# Substitutions in a minibinder against a Carboxydothermus sensory box protein

The target is a sensory box protein from Carboxydothermus, possibly a single domain of it.

Target sequence: MNLTTIRRYALDILDNINDGVFVTNKKRKIIYWNKAAVEITGKTRKEVLNKSCYEVMNFPQNDQGKCLCENNCPLLSTIKEGKAIKRYRTIFTKGEEKITLEVSTSPIINPLGQVLGGVAVFREIKD

Starting binder: DEEEEEDDEDNEEFLAFLENSPDSRHAFVQLIKALMRLFGSPPSRRVIKRVIRRAMADLEDEDDEEGRELFRELEAIFAAIERLLR

Co-folded model of the target and the binder:
């Protein structure tokens, strides 16, 4: 399985699943934003690439841009502690509408156990 | 087409992220593991299952210890998806 095939498989998954997906580097900057994420949020890839995920997704932060909750900041915990966070709910403003998103995050870890970044999957909760 | 090339530019940092591993197969499997911890919707699980099946076939044709270990990891993920889709 060569690099060209790996790239094709990764994009085949991420662009064809119907949940919103984004990937970040270790600095929580968005490096990938799938087509479902565009549809759900109304934000284009160009609007979000290389921006901090907590600014785009409006995760809780203190006055310095730090998470206030030890275990409730999904991507901060995921990247710093290597831990998956499931079913974190947040309010997202889509134009004039407010929608509830359910967000789950998981680390991307190299063979040495080092966290390289994080992946987030999210969906709209309509109830 | 130029549209296809433009999409590759938008994904360039993500593709470089996958390529920056000593073994790109390992980076791919770790991405799959990360996604599966999140247990996406049934349609998303079906897409992941389809691609995992292809990747497992490719890894089975490779004869190295790292490839065999990655195959076992994907096999476990595939079994977990099948249970969730029942």
């Amino acid at each position: 399985m060569n690099l060209t095939t790996i790239r094709r498989y990764a994009l085949d998954i991420l662009d064809n699943i119907n949940d919103g997906v984004f990937v970040t580097n270790k600095k929580r900057k968005i490096i990938y934003w799938n087509k479902a994420a565009v549809e759900i949020t109304g934000k284009t890839r160009k609007e979000v690439l290389n921006k901090s995920c907590y600014e785009v997704m409006n995760f809780p932060q203190n006055d310095q841009g730090k998470c206030l909750c030890e275990n409730n900041c999904p991507l901060l915990s995921t990247i710093k502690e290597g831990k998956a966070i499931k079913r974190y709910r947040t309010i997202f403003t889509k134009g004039e509408e407010k929608i509830t998103l359910e967000v789950s995050t998981s680390p991307i870890i190299n063979p040495l156990g080092q966290v390289l970044g994080g992946v987030a999957v999210f969906r709209e909760i309509k109830d | 087409d130029e549209e296809e090339e433009e999409d590759d530019e938008d994904n360039e940092e993500f593709l470089a992220f996958l390529e920056n591993s000593p073994d790109s197969r390992h980076a791919f499997v770790q991405l799959i593991k990360a996604l599966m911890r999140l247990f996406g919707s049934p349609p998303s699980r079906r897409v992941i299952k389809r691609v995992i099946r292809r990747a497992m076939a490719d890894l089975e044709d490779e004869d190295d210890e790292e490839g065999r270990e990655l195959f076992r990891e994907l096999e476990a993920i595939f079994a977990a998806i099948e249970r969730l889709l029942r």

All structures and changes in binding described here are computed predictions, not measurements.

## Mutant 1

What does L15F/S44Q do to the starting binder?

Result: It comes out ahead in the prediction and becomes the baseline. In helix 1, Phe15 rests against target Arg7 and Leu11, as leucine does. In helix 3, Ser44 touches target Ile17, whereas the longer Gln44 hydrogen-bonds to target Asp19. Either the broader ring or the new bond could help.

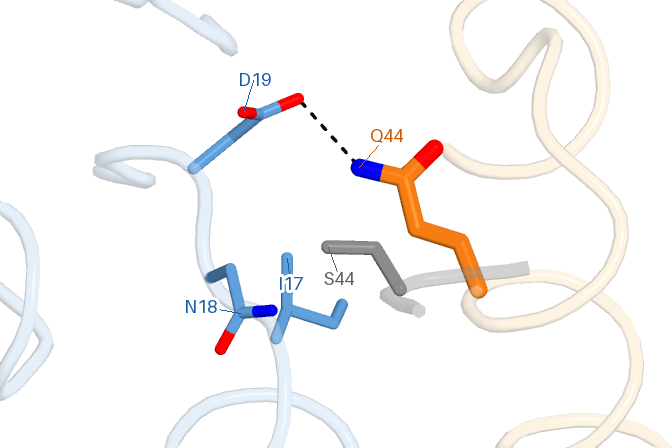
S44Q beside target Ile17, Asn18 and Asp19, with the old side chain gray, the new one orange and target residues blue. The close-ups each come from a single predicted structure, whose polar contacts are dashed; the text counts only contacts that most of the models share.

## Mutant 2

How does S24T/L31F/A55N compare?

Result: It underperforms badly in silico and is dropped. In the baseline, loop residue Ser24 has no lasting contact, Leu31 in helix 2 meets target Val119, and Ala55 in helix 3 meets target Tyr9. The mutant cannot be placed reliably, so its contacts offer no explanation.

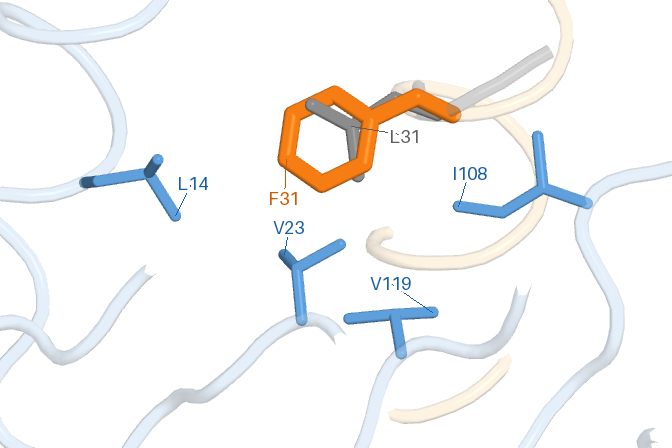
L31F with target Leu14, Val23, Ile108 and Val119.

## Mutant 3

What follows from F14I/L31F?

Result: This mutant is expected to be a weaker binder, so the baseline stays. Phe14 in helix 1 spans target Ala10, Leu14, Val23, Ile31 and Tyr32, while isoleucine reaches only Tyr32. The binder's Phe31 adds target Ala10 and Leu14 to its Val119 contact, but perhaps cannot replace the lost ring.

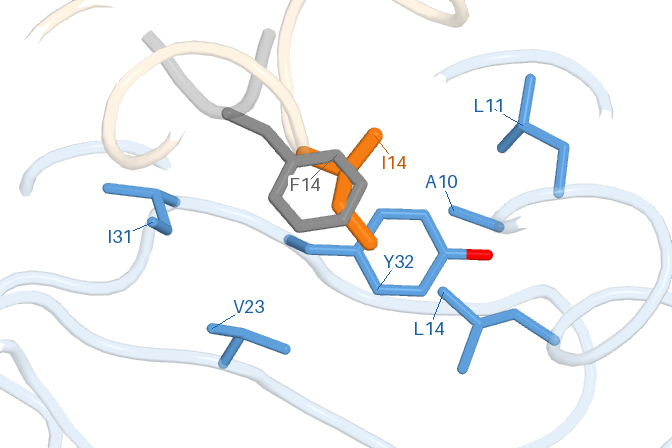
F14I among target Ala10, Leu11, Leu14, Val23, Ile31 and Tyr32.

## Mutant 4

How does D10E/A55M fare?

Result: The prediction is about level, and neither substitution is kept. Asp10 in helix 1 only grazes the target, while the longer glutamate forms a salt bridge with target Arg45. Met55, like alanine, touches target Tyr9. Losing the bond from binder Gln44 to target Asp19 may offset the bridge.

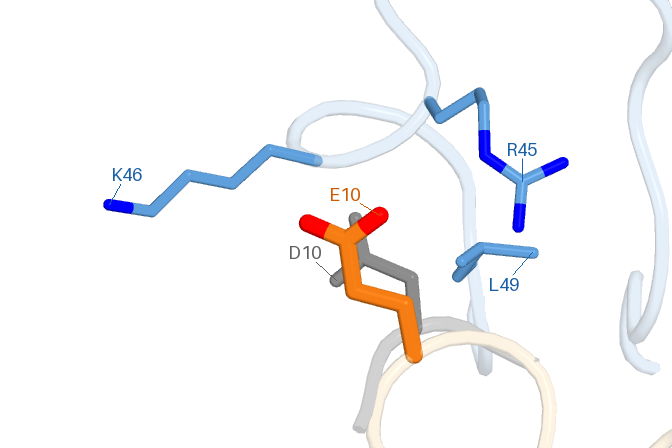
D10E near target Arg45, Lys46 and Leu49.

## Mutant 5

What is the effect of F15Y/F28L?

Result: It performs about the same in silico, and the baseline stands. Tyr15 retains the contacts with target Arg7 and Leu11. In helix 2, Leu28 holds target Ile6 and Ala10 but gives up phenylalanine's contacts with Tyr9 and Ile13, suggesting that the first pair matters more.

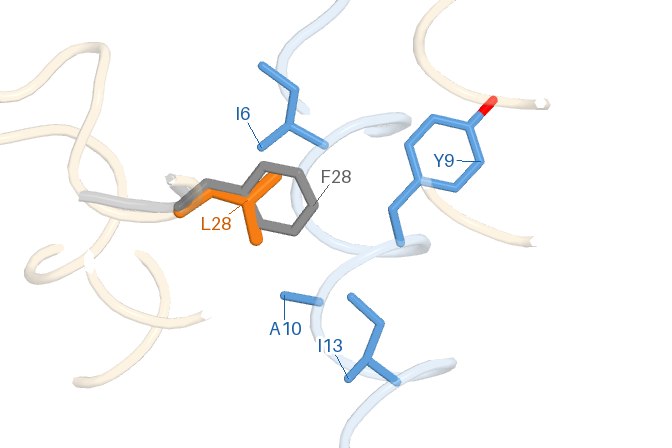
F28L with target Ile6, Tyr9, Ala10 and Ile13.

## Mutant 6

Where does E19P/R37K land?

Result: It falls far behind in the prediction and is discarded. In the baseline, Glu19 in helix 1 forms a salt bridge with target Arg7, and Arg37 in helix 2 hydrogen-bonds to target Ser106 and the Pro107 backbone. No reliable complex emerges for the mutant. Proline lacks the charge and may disturb the helix, while lysine offers fewer hydrogen-bond donors than arginine.

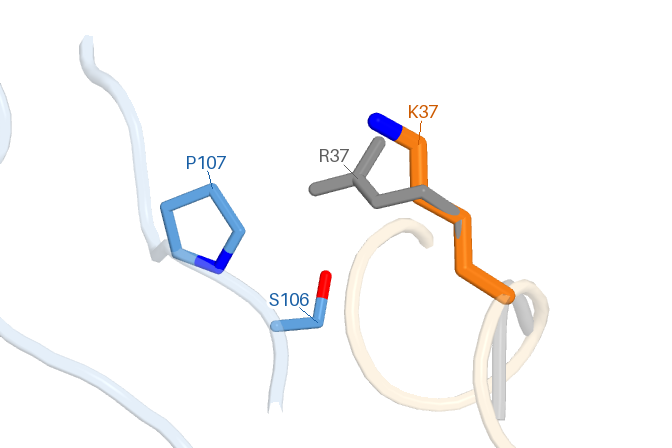
R37K beside target Ser106 and Pro107.

## Mutant 7

What happens with A27Y/Q30A/F39L?

Result: A stronger binder is expected, and all three substitutions enter the baseline. In helix 2, Ala27 merely brushes target Ile108, whereas tyrosine reaches target Leu116. Replacing Gln30 with alanine trades target Ile109 for Ile108. Loop residue Leu39 keeps phenylalanine's contacts with target Ile17 and Val121. A closer hydrophobic fit is plausible, though no single substitution can take the credit.

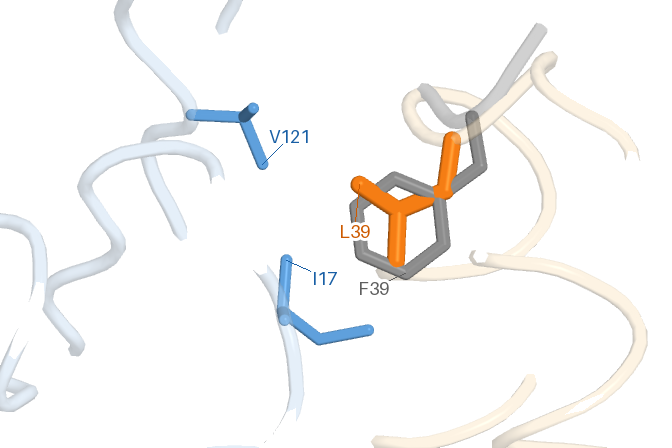
F39L against target Ile17 and Val121.

## Mutant 8

How does F14H/E19K/L39V perform?

Result: It underperforms in silico and is set aside. The more polar His14 leaves the hydrophobic patch that phenylalanine covers. Lys19 loses glutamate's contacts, including the salt bridge to target Arg7. The shorter Val39 loses target Val121 and only skims Ile17. Any of these losses could contribute.

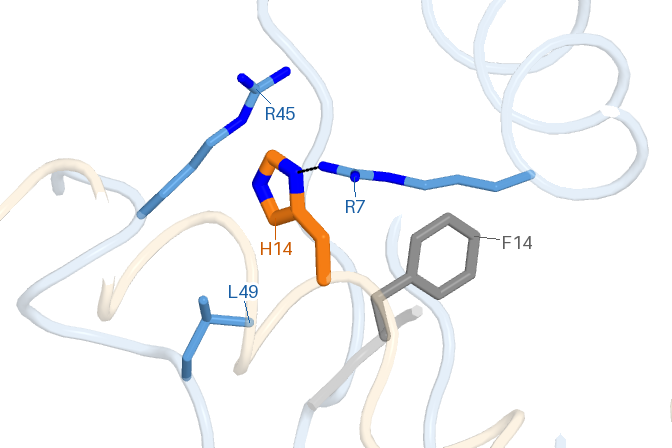
F14H with target Arg7, Arg45 and Leu49, the old binder laid onto the new pose.

## Mutant 9

What does S24T/L31V change?

Result: The baseline stays, as the mutant comes out behind in the prediction. Thr24, like serine, hardly reaches target Leu3 and Ile6. Leu31 lightly touches target Leu14, Val23 and Ile108, while valine settles against Ile108. These small shifts do not clearly explain the decline.

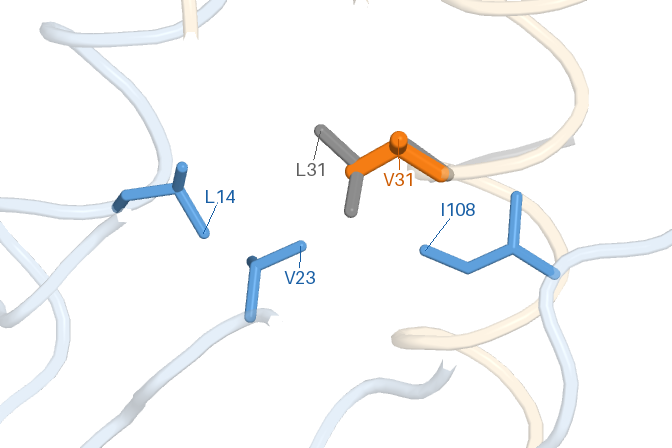
L31V near target Leu14, Val23 and Ile108.

## Mutant 10

What comes of F15G/A34L/L38S?

Result: It is expected to be a much weaker binder and is not kept. Its position on the target is uncertain. Glycine removes the ring lying against target Arg7 and Leu11. In helix 2, leucine may crowd the spot where Ala34 meets target Ile108, and serine probably cannot match Leu38's spread over target Lys86, Ser104 to Ser106, Val119 and Val121.

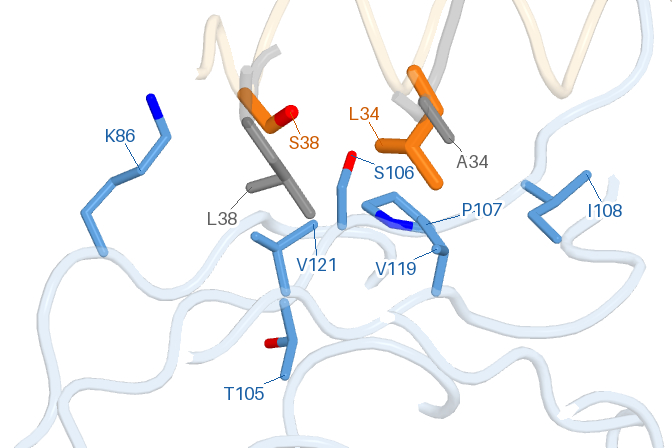
A34L/L38S with target Lys86, Thr105 to Ile108, Val119 and Val121, the mutant laid onto the earlier design's pose.

## Mutant 11

How does S24A/A55M measure up?

Result: In silico it underperforms, leaving the baseline unchanged. Ala24 stays as marginal to the interface as serine, and Met55 adds target Met1 to the Tyr9 contact. The contacts do not explain the outcome. Since A55M is also in the level mutant 4, losing the loop serine is a possible cause.

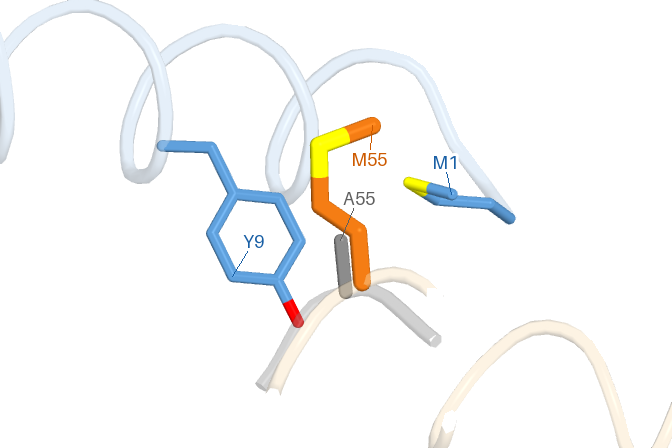
A55M beside target Met1 and Tyr9.

## Mutant 12

What does S24V/F28N bring?

Result: The prediction puts it far behind, and it is dropped. Val24 makes firmer contact with target Leu3 than serine does. Phe28 covers target Ile6, Tyr9 and Ala10, but asparagine only brushes Ile6. A small polar amide probably suits this hydrophobic helix face poorly.

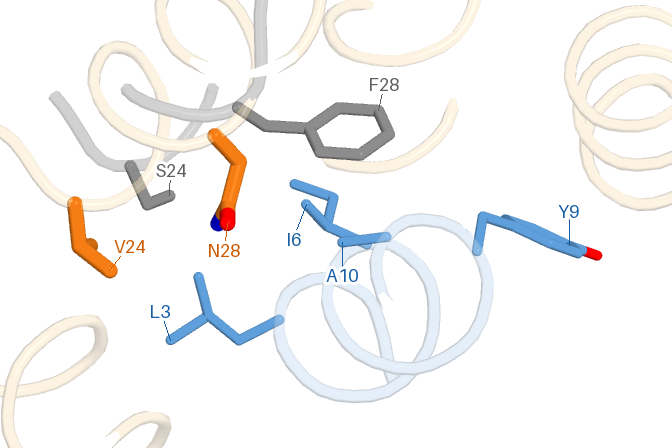
F28N and S24V with target Leu3, Ile6, Tyr9 and Ala10.

## Mutant 13

How does F28W/Q44L turn out?

Result: A far weaker binder is expected, so the baseline holds. Of phenylalanine's three partners, Trp28 retains only target Ala10. Leu44 still touches target Ile17 but cannot make glutamine's hydrogen bonds to Asn18 and Asp19. Because leucine is tolerated at binder position 28, tryptophan may be too bulky, though the lost bonds could also matter.

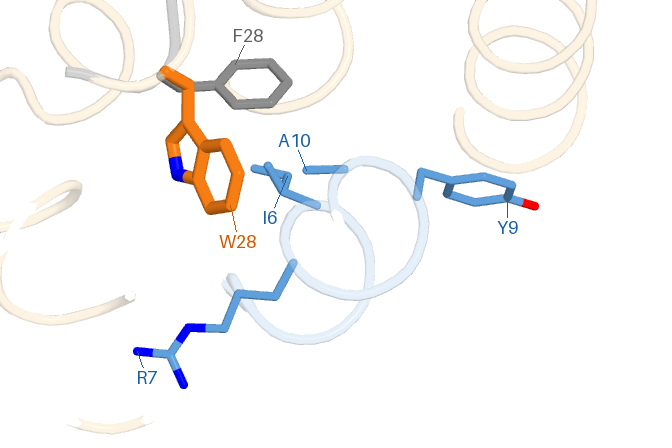
F28W with target Ile6, Arg7, Tyr9 and Ala10.

## Mutant 14

What is the outcome of F17Y/E19R/D58S?

Result: It comes out behind in the prediction and is not carried forward. In helix 1, Phe17 contacts target Ile31, Ile108 and Leu116. Tyrosine keeps Ile31, adds Asn25 and bonds to the Leu116 backbone, but loses Ile108. Arg19 replaces the salt bridge with a likely repulsion from target Arg7. In helix 3, Ser58 preserves aspartate's hydrogen bond to target Tyr9.

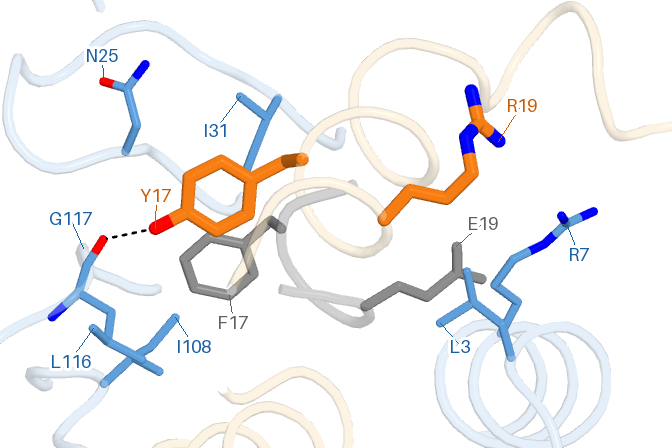
F17Y and E19R with target Leu3, Arg7, Asn25, Ile31, Ile108, Leu116 and Gly117.

## Mutant 15

Where does F14M/F17H/L70H stand?

Result: It underperforms by a wide margin in silico and is discarded. Met14 shifts from the hydrophobic patch toward target Arg45 and Leu49, retaining only Tyr32. His17 keeps just target Ile31. In helix 4, His70 loses leucine's faint contact with target Met1. Removing both phenylalanines probably loosens helix 1.

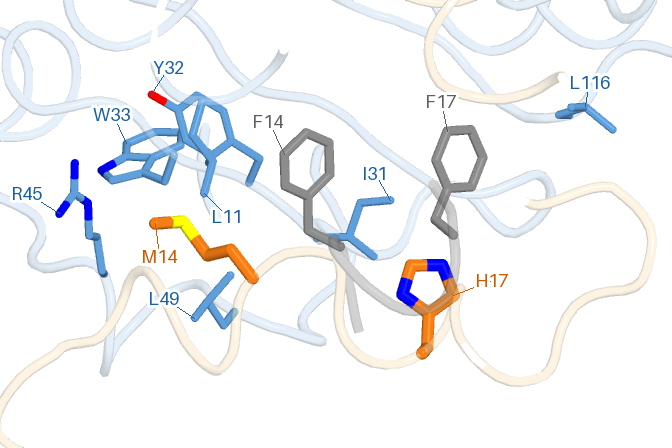
F14M and F17H with target Leu11, Ile31, Tyr32, Trp33, Arg45, Leu49 and Leu116.

## Mutant 16

What does E13M/L35V/R37K do?

Result: This is expected to be a weaker binder, and the baseline remains. In helix 1, Met13 adds target Leu49 and Asn50 to glutamate's Ile31 contact. In helix 2, Val35 trades leucine's contact with target Leu14 for Val119. Lys37 keeps the backbone hydrogen bond to target Lys86 but loses arginine's bonds to Ser106 and Pro107, which may outweigh the added contacts.

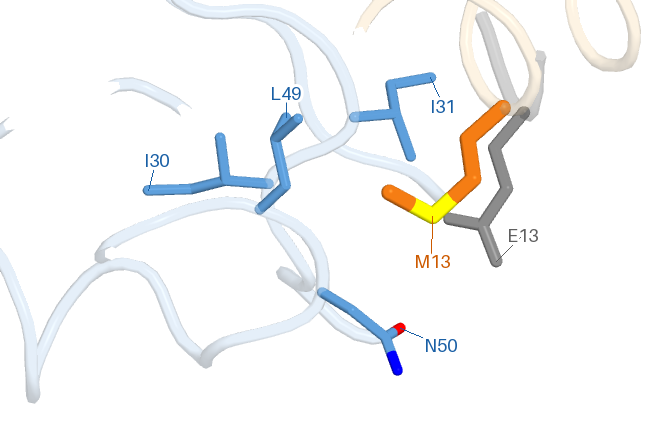
E13M near target Ile30, Ile31, Leu49 and Asn50.

## Mutant 17

How does V51I/A55M compare?

Result: It outperforms the baseline in silico, and both substitutions are kept. In helix 3, Ile51 meets target Tyr9, Asp12 and Ile13 as valine does, with one more carbon. Met55 extends beyond target Tyr9 to Thr5 and Ile6. As A55M brings no net gain in mutants 4 and 11, the benefit may come from isoleucine or from the pair fitting together.

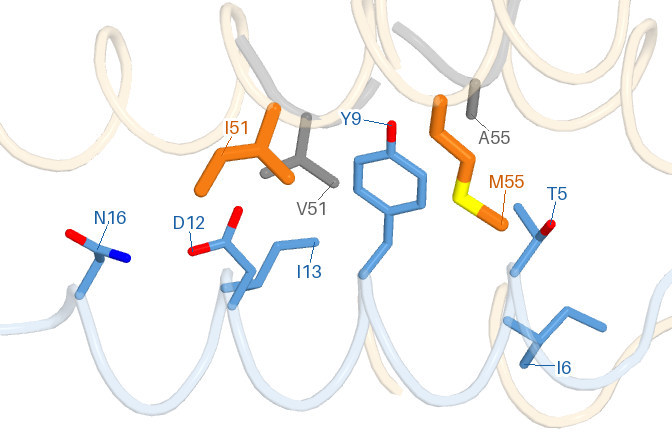
V51I and A55M with target Thr5, Ile6, Tyr9, Asp12, Ile13 and Asn16.

## The resulting design

Mutant 17 is the best overall. It carries L15F/A27Y/Q30A/F39L/S44Q/V51I/A55M, has a confidently modelled interface, and is expected to be a much stronger binder than the starting design.

Final binder: DEEEEEDDEDNEEFFAFLENSPDSRHYFVALIKALMRLLGSPPQRRVIKRIIRRMMADLEDEDDEEGRELFRELEAIFAAIERLLR

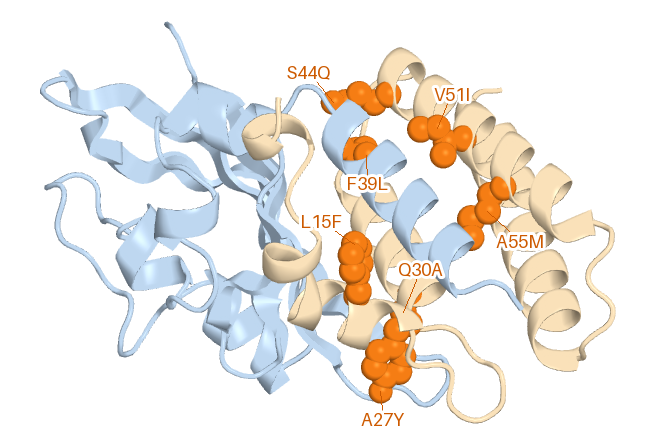
The whole final complex, with the target pale blue, the binder pale orange and side chains that differ from the start as orange spheres.

## What this target wants from a binder

The predictions favor hydrophobic coverage of the target's first helix and neighboring strands, although every substitution is tested alongside others. In binder helix 1, they favor phenylalanine at 14 and 17, around target Ile31, and an aromatic ring at 15, against target Arg7 and Leu11. Position 28 suits phenylalanine or leucine over target Ile6 and Ala10. Tyr27, Ala30, Leu31, Ala34, Leu38 and Leu39 line the target's strands, while Ile51 and Met55 together cover the area around target Tyr9.

The favored polar residues are Glu19, opposite target Arg7, and Arg37, bonding to target Ser106. Gln44 may help near target Asp19, though that bond is absent from the final model.

The predictions discourage replacing Phe14 or Phe17, a positive charge or proline at 19, asparagine or tryptophan at 28, lysine at 37, and shorter side chains at 38 or 39. Every mutant that replaces Ser24 also falls behind, for reasons the contacts leave unclear.